Engineer: What is the target, and where is the site?

Analyst: It is a DUF4177 domain-containing protein from Corallococcus, possibly just one domain of it. The site is mostly helical, with a little strand alongside. The structures here are models, so every effect on binding is a prediction rather than a measurement.

Engineer: The target sequence is: MYEYHVDAFVPPAPGCNATDPGWNPKRCGDFAKFLNNYAAQGWKLHSSEYRAVTATKGCGTATGSWLVCVFERTKQE

The starting antibody Fv, numbered sequentially along each chain, is: VH: QVQLQESGAEVMKPGASVKISCKATGYTFTDYNIEWMKQRPGGGLEYIGEIWIKYGEAYYNEKFKGKATFTADTSSNTAYMQLSSLTSEDSAVYYCARELAFIDYWGQGTTLTVSS VL: DIELTQSPATLSVTPGDSVSLSCRASQSISTFLHWYQQKSHEPPRLLIKYANRLESGIPSRFSGSGSGTDFTLSINSVETEDFGMYFCGQSYGSTDTFGGGTKLEIK

A model of the two together, with the target as the first chain:
Amino acid sequence: MYEYHVDAFVPPAPGCNATDPGWNPKRCGDFAKFLNNYAAQGWKLHSSEYRAVTATKGCGTATGSWLVCVFERTKQE
Amino acid sequence: QVQLQESGAEVMKPGASVKISCKATGYTFTDYNIEWMKQRPGGGLEYIGEIWIKYGEAYYNEKFKGKATFTADTSSNTAYMQLSSLTSEDSAVYYCARELAFIDYWGQGTTLTVSS
Amino acid sequence: DIELTQSPATLSVTPGDSVSLSCRASQSISTFLHWYQQKSHEPPRLLIKYANRLESGIPSRFSGSGSGTDFTLSINSVETEDFGMYFCGQSYGSTDTFGGGTKLEIK
């Protein structure tokens, strides 16, 4: 029997005049840290999905991206 | 059994450079990162940056870019931090720590005194 | 950076008292908060990981609670060996940050 937990990996949004650097080595390492924090608590990554989000900033509207992650572990009864 | 052994205390003059070592024993050195912290008198801990041993990549707090440089030698299981252009503001205790997701073990600290 | 604010700055207690130390995060950090003890002239050591998980070898009089932004370290019946500094640290952000500390001292 399994239980699930959902959290989003939210990398820093680029500044108003900057381009999103994408999945560079720093972002990949930050994602690994995010996953390892959950792994240390017994969670295994089950699935993930990219979600675009729009946020208002002081200079206008910005679009960021979230990686919504579903974590799974065996339920202890 | 995990141990991080730092090099001994240093007394340095302004403008010099110093290299602090952190020798790891009791675990697979490449499975963890080494994180470096600064602690001034009065107790606050400040993140300097980290080196991802497995990949050989270093990442720095913006405040310490140009001040600190991290290296590691996987043949000796030793991480290094070099601090350059020392000033009295660099006088502190410096810790290395083992990190994969969070810090679980700390070195004993290296006291650095910078005085004229 | 995620800011951690610890309160109070100092707790003066008599051995046998029970105490609670607070750590508040500037944004939600889930349960990714860890508690460290630092005795005089010693490095920090891990007491509690992920808000409420006691590290192996740490006495059961230590416990932790909280999630999101508000976290508490509790010490039931303080012993003389417990006096020293207590720091919270978070691992949620790409940069680890620490609270300013709470000093636990003898009254």

What does heavy-chain Y59V do? That CDR-H2 tyrosine rests against the target's K26.

Analyst: Predicted affinity holds steady, so the starting design remains the reference, the best so far. Valine makes no lasting target contact, which suggests the ring's packing contributes little.

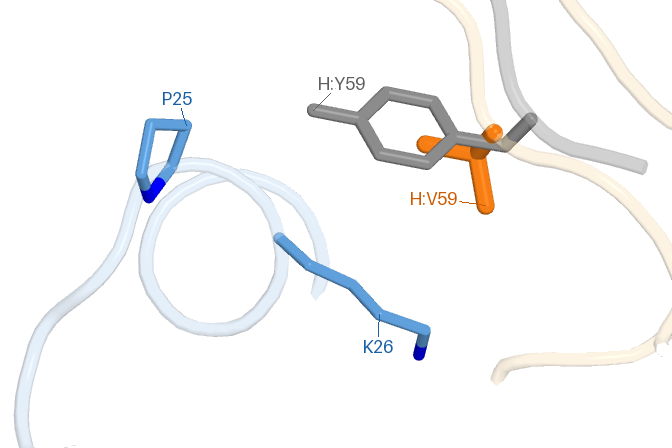
Heavy-chain Y59V near target P25 and K26, with the old side chain gray, the new one orange and target residues blue. In every panel, a dashed line is a polar contact in that particular model; the discussion ignores those that don't recur across predictions.

Engineer: And light-chain Y50L, in CDR-L2? The tyrosine hydrogen-bonds to target N37 and lies against N37, A40 and Q41.

Analyst: It is predicted to bind far more weakly and is dropped. No reliable pose emerges, so its contacts are unknown. Leucine lacks both the hydroxyl and the flat ring, and either could matter.

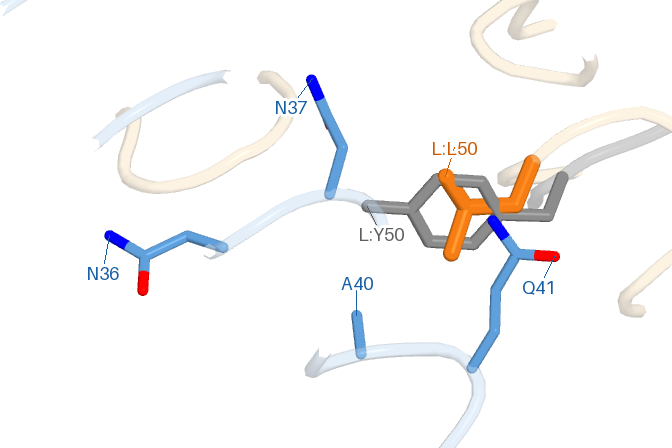
Light-chain Y50L with target N36, N37, A40 and Q41.

Engineer: Light-chain S91, in CDR-L3, makes backbone and side-chain hydrogen bonds with target N37. What about S91I?

Analyst: Predicted affinity falls sharply, and the reference stays. The complex cannot be modelled with confidence, but a bulky, branched side chain probably fits poorly where a small hydroxyl meets an amide.

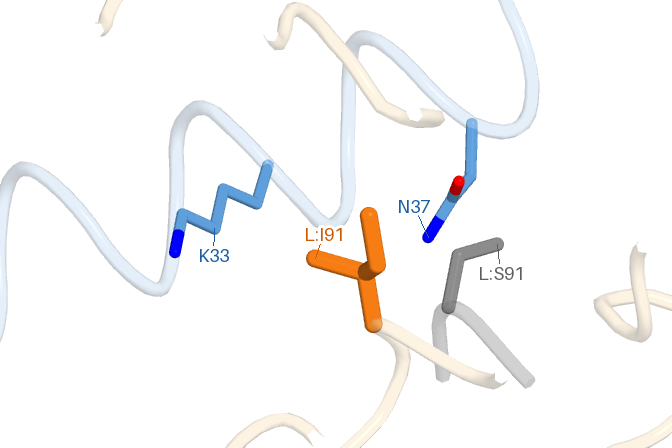
Light-chain S91I with target K33 and N37.

Engineer: Heavy-chain I53 sits in CDR-H2 without a stable target contact. How does I53L fare?

Analyst: It is predicted to bind about as well, and is not kept. Leucine also stays off the target, so this exchange of similar hydrophobic residues likely goes unnoticed.

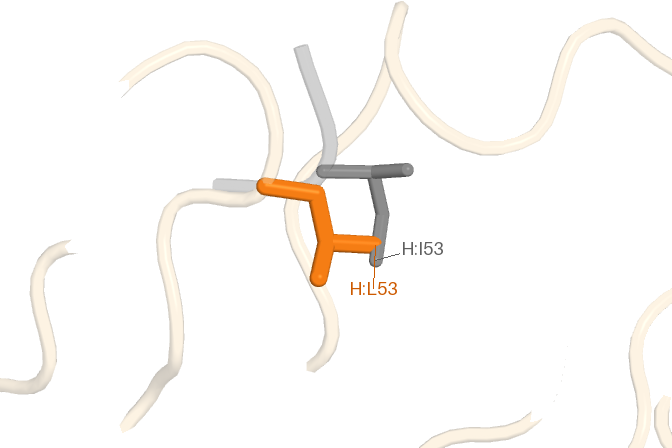
Heavy-chain I53L, with no target residue close enough to draw.

Engineer: What about light-chain Y92R, where the CDR-L3 tyrosine only grazes target D7 and A8?

Analyst: This variant is predicted to bind better and becomes the reference. Arginine forms a salt bridge with D7. Its length and positive charge apparently turn a marginal contact with the strand into a useful one.

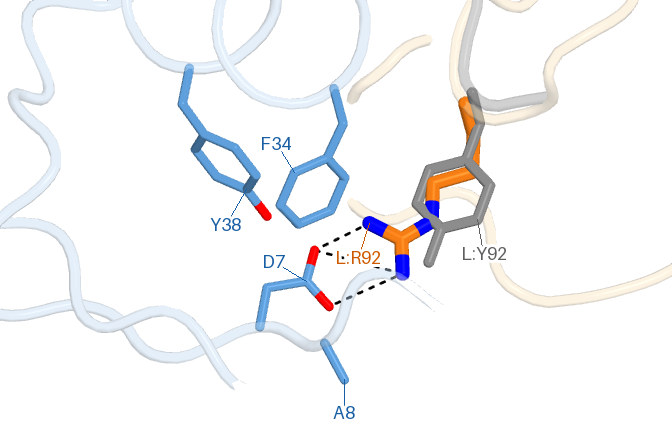
Light-chain Y92R with target D7, A8, F34 and Y38.

Engineer: Light-chain F32, in CDR-L1, leans on target N37 and Y38. What happens with F32M?

Analyst: Predicted affinity rises, and M32 joins R92 in the reference. Methionine packs against the same residues, so the contacts don't explain the gain. Its flexible chain may settle there more easily than a rigid ring.

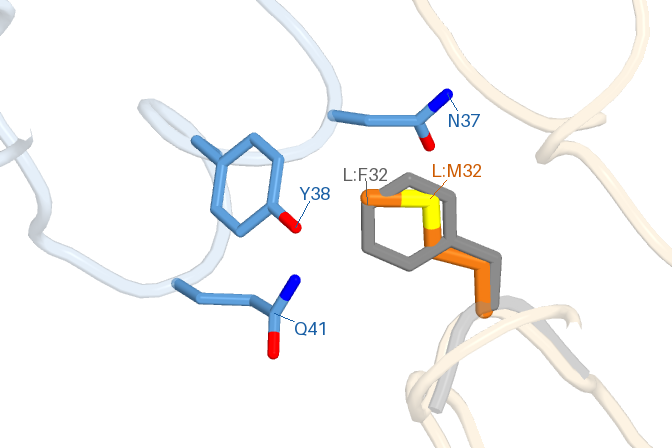
Light-chain F32M with target N37, Y38 and Q41.

Engineer: And light-chain S30T, in the same loop? The serine just brushes target Y38.

Analyst: The prediction hardly moves, so serine stays. Threonine's contact is equally faint, and its extra methyl seems to add nothing.

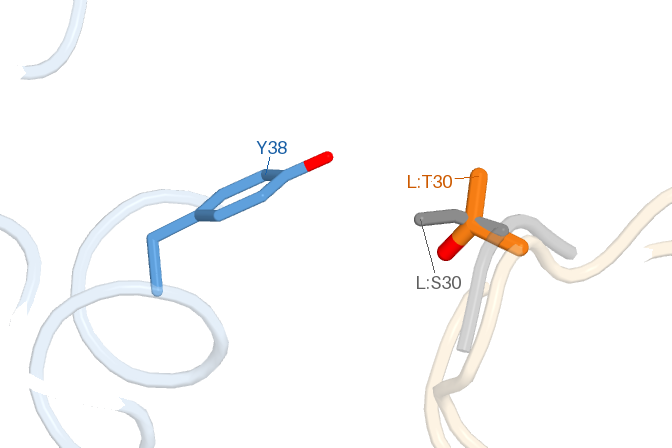
Light-chain S30T with target Y38.

Engineer: Heavy-chain E99, in CDR-H3, has a salt bridge with target K33. What does E99T do?

Analyst: It is expected neither to help nor to hurt, and is left out. Threonine has no persistent target contact, so the bridge appears dispensable, perhaps because light-chain D96 also pairs with K33.

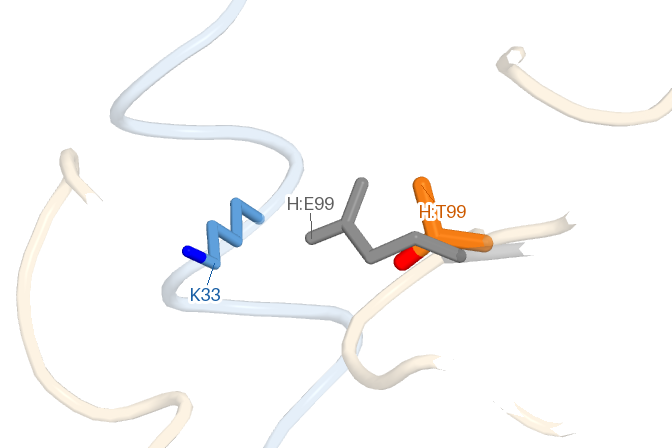
Heavy-chain E99T with target K33.

Engineer: Then what about light-chain D96N, at the CDR-L3 aspartate that forms that other salt bridge with K33?

Analyst: It is predicted to bind more tightly and is carried forward. Asparagine hydrogen-bonds to K33, and the heavy-chain E99 bridge disappears too. Light-chain S91 gains a backbone hydrogen bond with K33, while light-chain S94 gains hydrogen bonds to target K26 and D30. The neutral amide may let the loop form a broader network, outweighing the lost charge pairs.

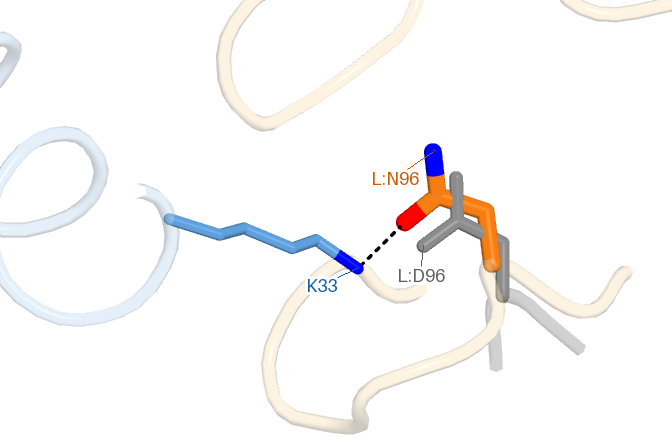
Light-chain D96N with target K33.

Engineer: Light-chain T31, in CDR-L1, hydrogen-bonds to target Q41. How does T31D compare?

Analyst: Predicted affinity is essentially unchanged, and threonine remains. Aspartate keeps a hydrogen bond to Q41, so either polar group seems to serve.

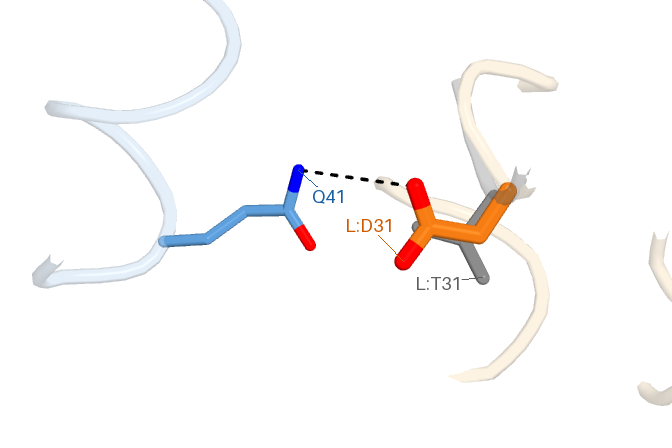
Light-chain T31D with target Q41.

Engineer: What about light-chain S94G? That CDR-L3 serine hydrogen-bonds to target K26 and D30, and has a backbone hydrogen bond with K33.

Analyst: The variant is predicted to bind worse and is set aside. Glycine keeps only the backbone bond, and light-chain S91, G93 and N96 lose their hydrogen bonds with K33. That lysine instead forms salt bridges with heavy-chain E50 and E99 and packs against heavy-chain W52. The hydroxyl probably steadies the loop's network, and the replacement contacts apparently fail to compensate.

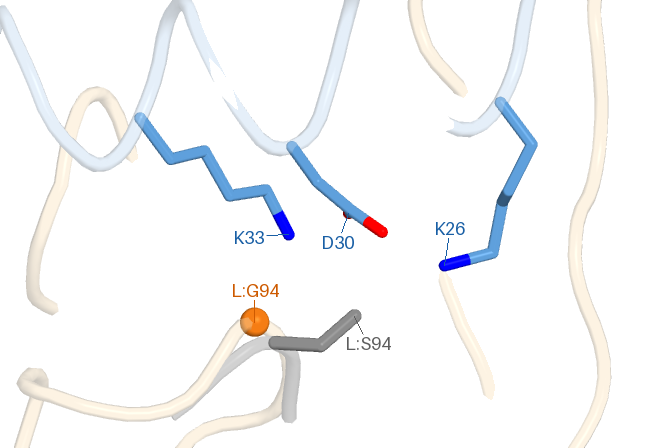
Light-chain S94G with target K26, D30 and K33.

Engineer: In the reference, heavy-chain E99 hardly reaches target K33. What does E99Q do?

Analyst: It scores level with the reference in the predictions and is not adopted. Glutamine makes no stable target contact, and light-chain S91 loses its backbone bond with K33. As with threonine, the charge here seems unnecessary.

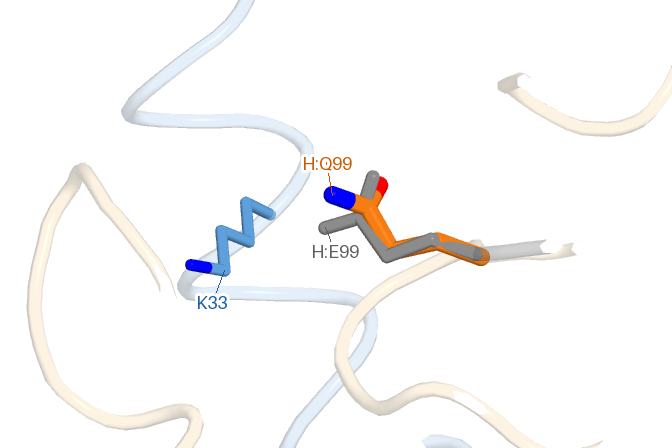
Heavy-chain E99Q with target K33.

Engineer: And light-chain R53V, in CDR-L2, where arginine skims target A40 and Q41?

Analyst: Binding is expected to stay much the same, so the reference stands. Valine falls short of the target, and those glancing contacts were probably worth little.

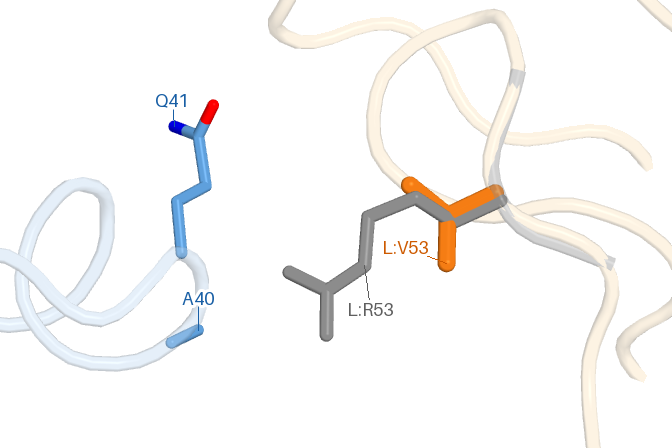
Light-chain R53V with target A40 and Q41.

Engineer: Light-chain S91 now has backbone hydrogen bonds with target K33 and N37, plus its side-chain bond to N37. What about S91R?

Analyst: It is predicted to bind much worse and is discarded. There is no trustworthy pose to inspect. Since polar arginine and nonpolar isoleucine both fare badly, excess size or loss of the hydroxyl is the likely cause.

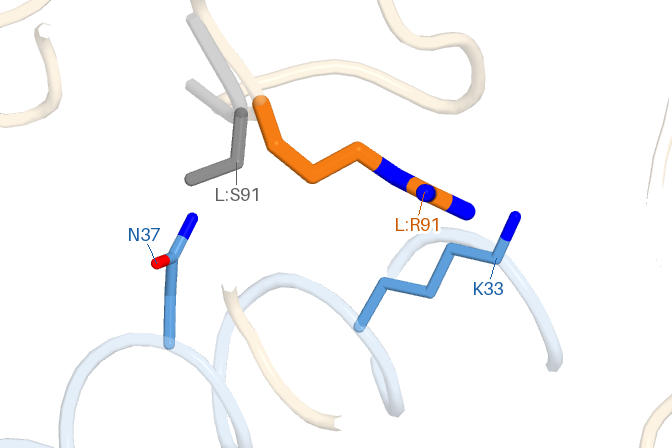
Light-chain S91R with target K33 and N37.

Engineer: Light-chain G93, in CDR-L3, has a backbone hydrogen bond with target K33. How does G93Q fare?

Analyst: The substitution is expected to hurt, so glycine stays. Glutamine finds no steady partner, and light-chain S91 and N96 lose their bonds with K33, which pairs with heavy-chain E50 and E99 instead. Light-chain S94 loses its bond to target K26 and gains packing against D30. The loop may need a backbone shape that glycine adopts most easily.

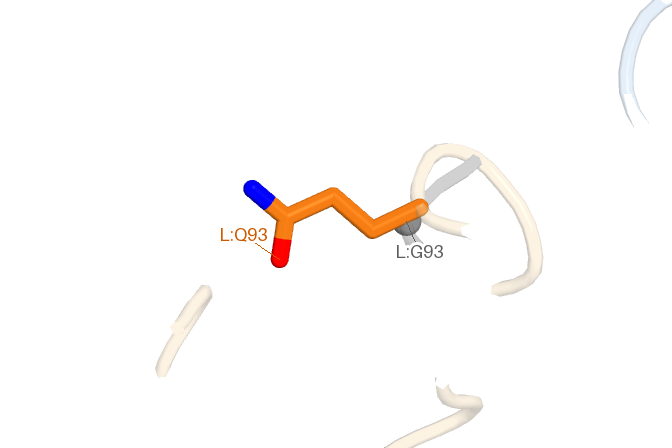
Light-chain G93Q, with no target residue close enough to draw.

Engineer: And heavy-chain Y59K, replacing the tyrosine that lies against target K26?

Analyst: Predicted affinity is about the same, and tyrosine is retained. Lysine forms a salt bridge with target D30 and heavy-chain E57 packs against target P25, but light-chain S94 loses its hydrogen bonds to K26 and D30. The gains and losses may cancel.

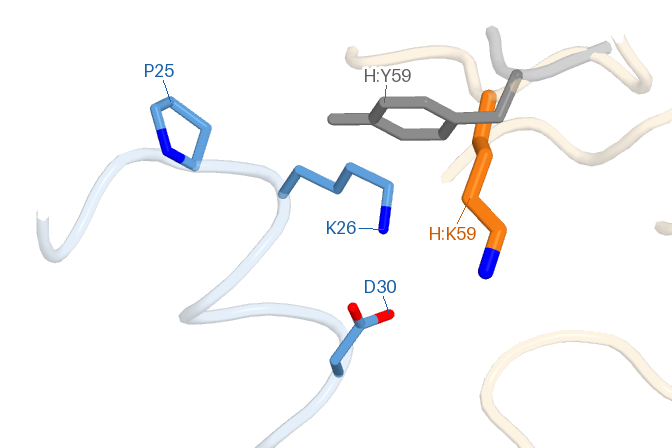
Heavy-chain Y59K with target P25, K26 and D30.

Engineer: Which design comes out best overall?

Analyst: The one with light-chain F32M+Y92R+D96N. It is predicted to bind far better than the start, with moderate confidence in the modelled interface. Its sequence is: VH: QVQLQESGAEVMKPGASVKISCKATGYTFTDYNIEWMKQRPGGGLEYIGEIWIKYGEAYYNEKFKGKATFTADTSSNTAYMQLSSLTSEDSAVYYCARELAFIDYWGQGTTLTVSS VL: DIELTQSPATLSVTPGDSVSLSCRASQSISTMLHWYQQKSHEPPRLLIKYANRLESGIPSRFSGSGSGTDFTLSINSVETEDFGMYFCGQSRGSTNTFGGGTKLEIK

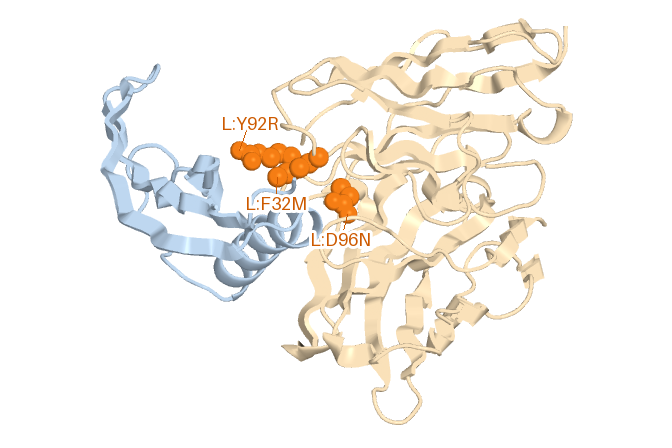
The whole final complex, with the target pale blue, the binder pale orange and the side chains that differ from the start as orange spheres.

Engineer: So what does this target want from a binder?

Analyst: The predictions favor a light chain that surrounds target N37 with tyrosine at 50, a small serine at 91 and methionine at 32. They also favor light-chain R92 pairing with target D7, and light-chain G93, S94 and neutral N96 hydrogen-bonding along target K26, D30 and K33. Light-chain 31 accepts threonine or aspartate opposite target Q41.

Heavy-chain W52 packs against target K26 and G29, while heavy-chain L100 and A101 cover the patch around N36, though their importance is untested. Heavy-chain 53, 59 and 99 and light-chain 30 and 53 tolerate the substitutions tried.

In the light chain, the predictions argue against bulk at 91 or 93, leucine at 50 and losing the hydroxyl at 94. Salt bridges alone are a poor guide: the modelled bridge to target D7 accompanies a gain, whereas at K33 the hydrogen-bond network is favored over charge pairing.